The starting design is a nanobody modelled against an ester cyclase from Micrococcales. Its CDR3 loop nestles among largely hydrophobic target side chains, while CDR1, CDR2 and the framework add polar contacts with an acidic patch. All structures and binding effects described here are computed predictions, not experimental measurements.

Target sequence: METAEKAVVRRFYEIAGRPEDLDEVVAPDLKGHAGAGSDLAELKASLASFLVPFPDLTPELRYLVQEDDLVSVWLTYTATHQADFAGVPASGRRVKFAEWDLMRVRDGKIVEITQYCDLFTIMSQIGALPTAAPA

Starting nanobody: QVQLVESGGGSVQAGGSLRLSCAASGYTVLIDKMAWFRQAPGKGDERVAVINKDGSYINYADSVKGRFTISQDNAKNTVYLQMNSLKPEDTALYYCASAGYGPFSLGYQNWGQGTQVTVSS

Structure prediction before any mutation:
Amino acid sequence: METAEKAVVRRFYEIAGRPEDLDEVVAPDLKGHAGAGSDLAELKASLASFLVPFPDLTPELRYLVQEDDLVSVWLTYTATHQADFAGVPASGRRVKFAEWDLMRVRDGKIVEITQYCDLFTIMSQIGALPTAAPA
Amino acid sequence: QVQLVESGGGSVQAGGSLRLSCAASGYTVLIDKMAWFRQAPGKGDERVAVINKDGSYINYADSVKGRFTISQDNAKNTVYLQMNSLKPEDTALYYCASAGYGPFSLGYQNWGQGTQVTVSS
């Protein structure tokens, strides 16, 4: 039997393609890294911006590990690069990349998210590697 | 890799102003947003202000709203924090951080060493 906290986290990824619906599982006073200043509006803006070049973004959850009210998630995403991303025009290429998330769940809502996305793999797969900025 | 260097800290009397700068170098094309954090002795980090690259999202901690203003000069890869009406409780190590692009760009991967701000009554 999966815990209520893990069920909330799975639901988050099921609806992340519709940022306007995130109120279902995310608290409005969401905290990001270091626990301050973040909110649901920031999360919605970030996701909406990412869905422009990757509108078919699809998660595959690999592991959910829980201690107390914290859920750690390891997943992969797949998507097609269909618009400008970090200065790289649409390539039409498929991408598959890892993400690691740590989420705190209280009263049926995610109240804190820490996230790492494998951005370098995305850039490599769309045919662009970051170049060093001039000193 | 991204390097972040803060400047502009110092000592000021309550009611005074300071302007902090954070200059980014390295793979700056990958930066989605930059933020100012502070750490007072015995407390955890607090995100004071955040701004994204195109300026479309700006937010502040409640403790500084109306007194602090974040801004940026993208040509110089630099963000600023104008701190007005400073209070003794604003005393902290102030440091900047940058977040790269991602589906939920709420994590910060690069951190500066910080600049001390001390506000005396």

Residues are numbered sequentially along each chain, not by an antibody scheme. Each variant adds mutations to the reference, the best nanobody so far, and is compared with it.

## Variant 1

P to F at position 103, with Y to T at position 108, is predicted to diminish binding. The phenylalanine still meets target F50, L57 and Y77, but lacks the proline's backbone hydrogen bond with target L47. The shorter threonine hardly reaches target H33, where the tyrosine rested.

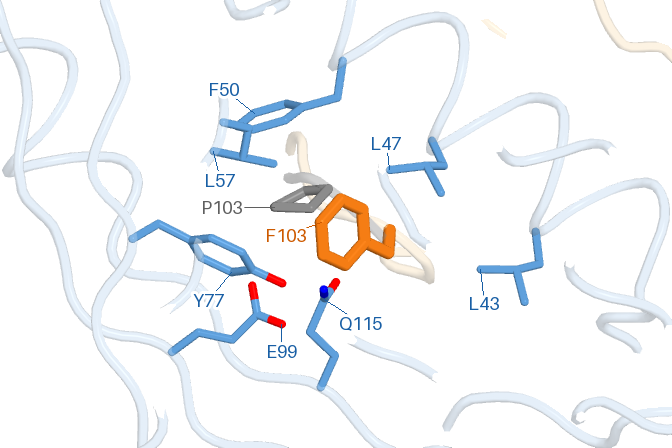
P to F at position 103 near target L47, F50 and Y77, with the old side chain gray, the new one orange and target residues blue. Each close-up shows one of several predicted models, with close polar atoms joined by dashes; the text counts only contacts that most of the models share.

## Variant 2

Y to M at position 27 and Y to F at position 57 leave predicted binding about the same, so the reference stays. Position 27 trades target P130 for F120. Without its hydroxyl, ring 57 still lies against target E42 but cannot hydrogen-bond to D39.

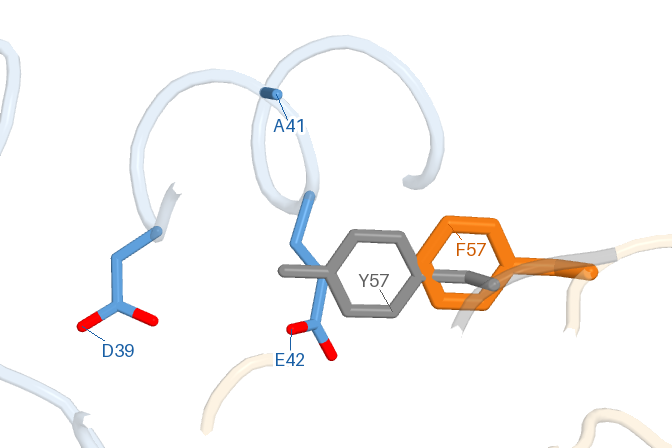
Y to F at position 57, beside target D39, A41 and E42.

## Variant 3

V to S at position 29, with F to L at position 104, is predicted to boost binding and gives a new reference. The leucine keeps target F12, L43 and Q115, exchanges L47 for I113, and adds a backbone hydrogen bond to Q115. Binder G102 also gains one to target S46. A smaller side chain may let the loop settle better, though the serine, which only skims the target, could contribute.

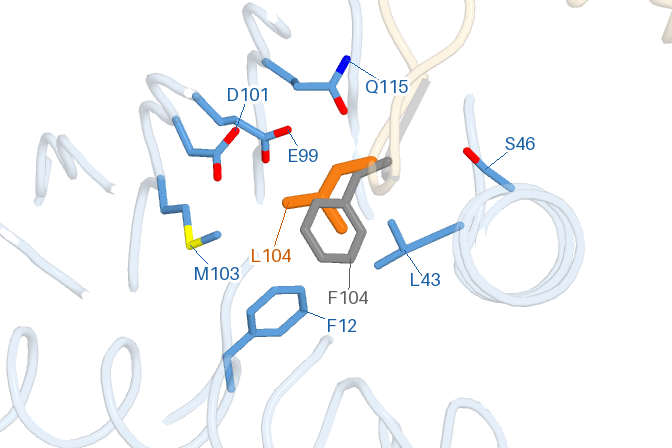
F to L at position 104, among target F12, L43 and Q115.

## Variant 4

Combining G to K at position 26, Y to N at position 27 and P to I at position 103 ranks far lower. CDR1 lets go of target F120, P130 and A133. The isoleucine keeps hydrophobic contacts but loses the proline's backbone bonds to target S46 and L47.

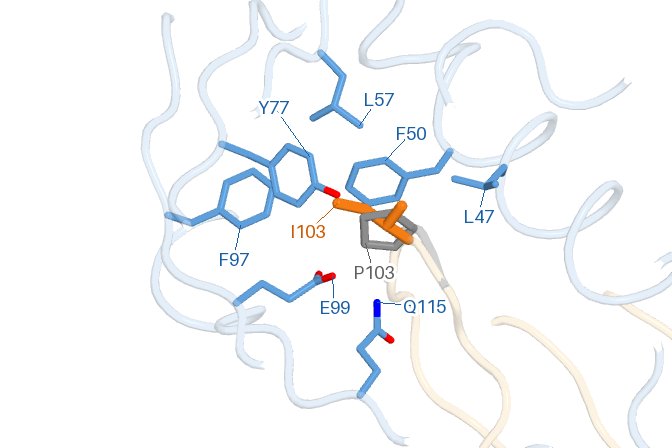
P to I at position 103, with target L47, F50, Y77 and F97.

## Variant 5

Predicted binding diminishes sharply with P to A at position 103 and L to F at position 106. Of the proline's target partners, the small alanine retains only F50 and Y77. Binder F106 gains target I113 and a backbone bond to Q115, apparently too little to compensate.

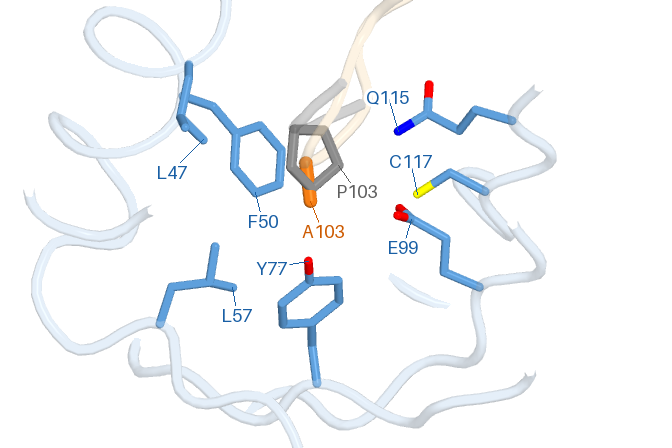
P to A at position 103, with target L47, F50 and Y77.

## Variant 6

P to L at position 103, S to G at position 105 and Y to V at position 108 together rank much lower. Binder positions 102, 103 and 105 all lose their backbone bonds to target S46, and the valine only grazes target H33. The leucine still finds nonpolar partners, suggesting that hydrophobicity cannot replace the backbone shape that proline's ring imposes.

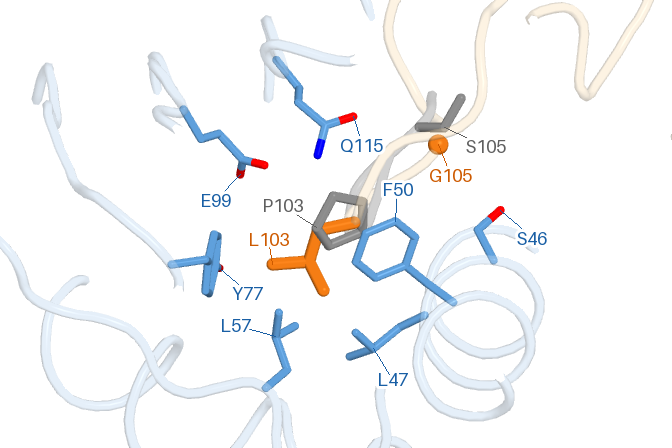
P to L at position 103 and S to G at position 105, near target S46, L47 and Q115.

## Variant 7

The variant with Y to I at position 27, S to D at position 29 and L to Y at position 106 ranks lower. The new tyrosine hydrogen-bonds to the target backbone at D39 and L43, but CDR3 loses its bonds to target S46, perhaps because the bulky ring nudges the loop. Binder I27 makes no lasting contact, and D29 stays marginal.

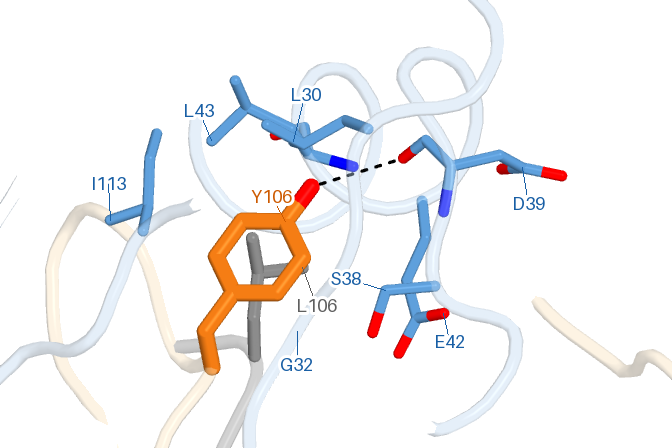
L to Y at position 106, among target L30, D39, L43 and I113.

## Variant 8

K to H at position 33 plus L to K at position 106 is predicted to diminish binding greatly. The complex cannot be modelled reliably, so the new contacts are unknown. Plausibly, the mostly neutral histidine forfeits the salt bridge to target E42, while the new lysine brings charge beside the target's nonpolar L30 and L43.

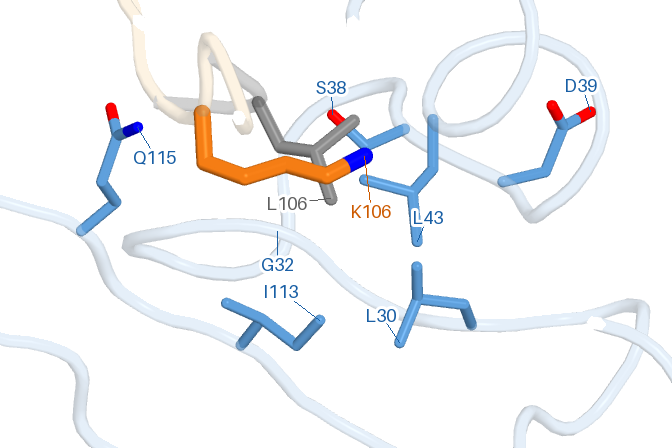
L to K at position 106, with target L30, L43 and I113.

## Variant 9

With Y to N at position 57 and L to F at position 104, the design ranks lower. The asparagine loses the tyrosine's hold on target D39, E42 and A45. The restored phenylalanine touches more of the target and bonds through its backbone to S46, but binder G102 and P103 lose their own bonds to that serine. Broader contact need not mean a better fit.

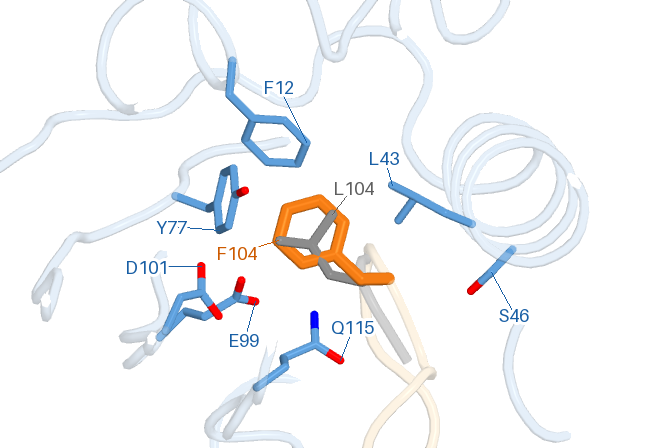
L to F at position 104, near target F12, S46, E99 and D101.

## Variant 10

Pairing P to R at position 103 with S to T at position 105 is expected to diminish binding. The arginine hydrogen-bonds to target Y77, but both positions give up their backbone bonds to target S46, and the bond to L47 goes too. The new polar contact seems a poor exchange.

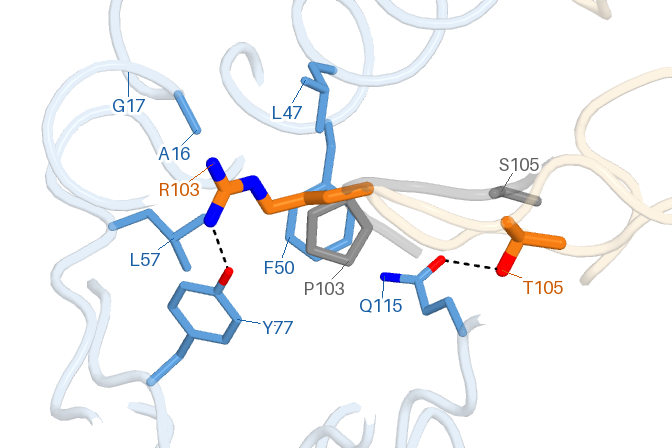
P to R at position 103 and S to T at position 105, with target L47, Y77 and Q115.

## Variant 11

Y to F at position 101, P to F at position 103 and Y to N at position 108 rank far lower together. The nanobody shifts, with F103 leaving target F50, L57 and Y77, and N108 leaving target H33. Ring 101 keeps its partners, so the other mutations are likelier causes.

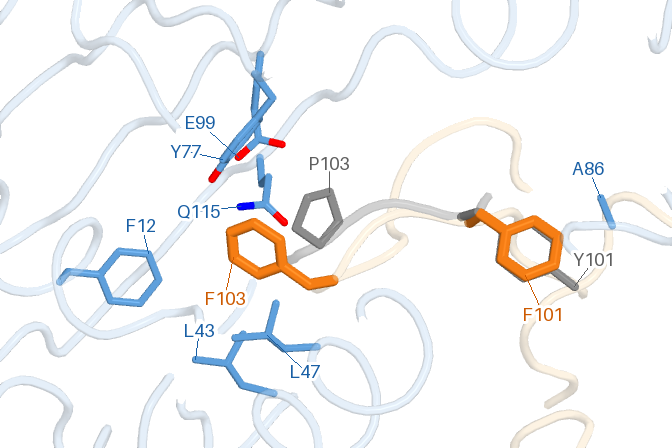
P to F at position 103 and Y to F at position 101, with target F12, L47 and A86.

## Variant 12

G to Y at position 100, with S to A at position 105, ranks higher, and both mutations enter the reference. The tyrosine leans on target L119, which the glycine scarcely reached. The alanine keeps the backbone bond to target S46 and adds one to Q115. Either gain may outweigh CDR1's lost contact with target F120.

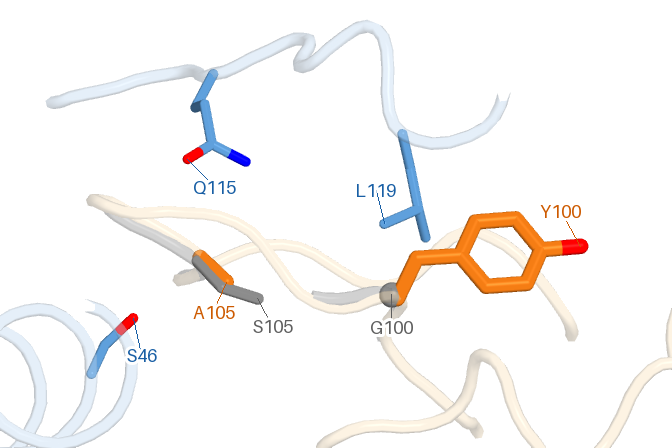
G to Y at position 100 and S to A at position 105, with target S46, Q115 and L119.

## Variant 13

G to P at position 26, Y to R at position 101 and Y to V at position 108 are predicted to diminish binding markedly. The tyrosine at 101 covered target F85, A86 and L119, whereas the arginine meets only F85. A charged side chain probably suits this nonpolar surface poorly. Positions 26 and 108 make little or no contact before or after.

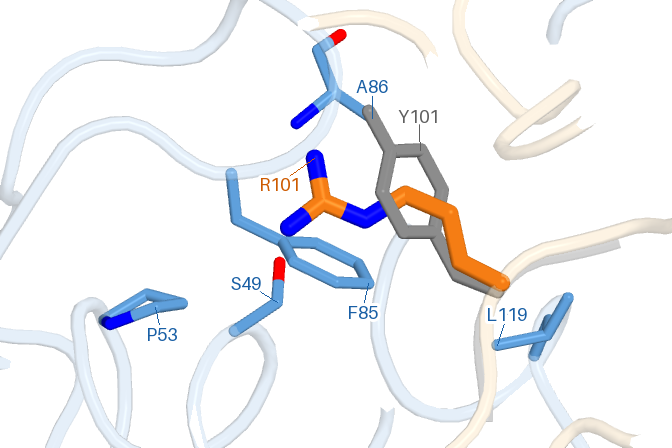
Y to R at position 101, with target F85, A86 and L119.

## Variant 14

Changing V to Y at position 50 and L to Q at position 104 ranks the design far lower. The tyrosine presses against target E42, while binder Y57 loses its bond to target D39. The glutamine hydrogen-bonds to target Y77, but burying an amide beside target F12 and L43 may be costly.

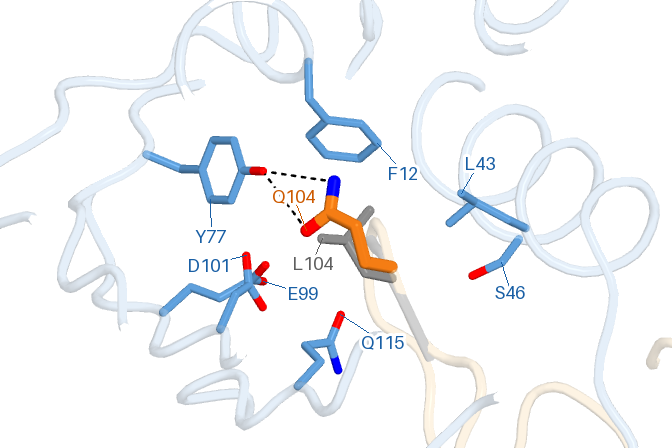
L to Q at position 104, among target F12, L43 and Y77.

## Variant 15

Together, D to A at position 32, K to Y at position 53 and A to G at position 99 are predicted to boost binding, and all are kept. None of the new residues touches the target consistently, so direct contacts do not explain the gain. Binder D54 and S56 acquire hydrogen bonds to target S49, which suggests an indirect adjustment of CDR2.

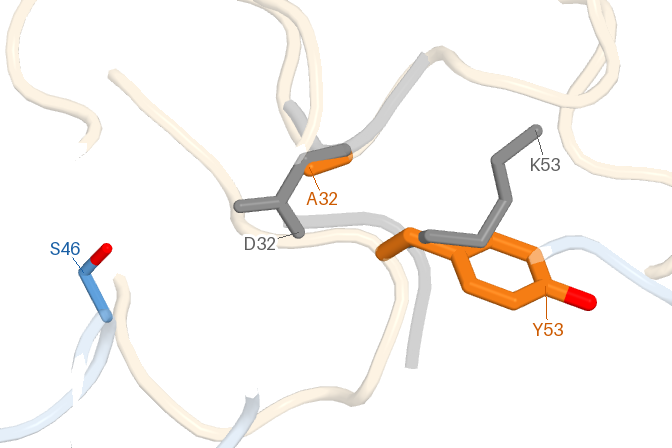
D to A at position 32 and K to Y at position 53, with target S46.

## What the target favors

Variant 15 is the best design overall and ranks far higher than the start. It carries the new residues S29, A32, Y53, G99, Y100, L104 and A105.

Final nanobody: QVQLVESGGGSVQAGGSLRLSCAASGYTSLIAKMAWFRQAPGKGDERVAVINYDGSYINYADSVKGRFTISQDNAKNTVYLQMNSLKPEDTALYYCASGYYGPLALGYQNWGQGTQVTVSS

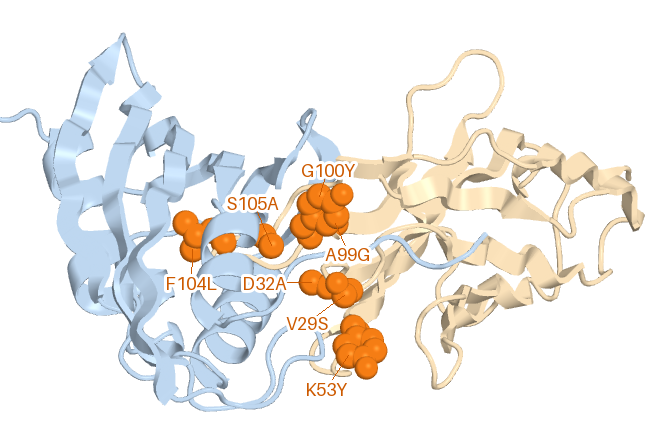
The final complex, with the target pale blue, the binder pale orange and side chains that differ from the start as orange spheres.

The predictions favor a hydrophobic CDR3 whose backbone can bond to target S46, L47 and Q115. That means proline at 103, leucines at 104 and 106, a small residue at 105, and aromatic rings at 100 and 101 against target L119. Around this core, they favor positive binder K33 and R47 opposite target E42, hydrogen-bonding Y57 and N59 at target D39, and polar D54 and S56 at target S49.

The models disfavor replacing binder P103, since every variant that does so loses the backbone bond to target L47 and ranks lower. They also argue against charged or strongly polar side chains at 101, 104 and 106, and against aromatic bulk at 104 and 106. Because the mutations always come in combination, each single-position preference remains an inference.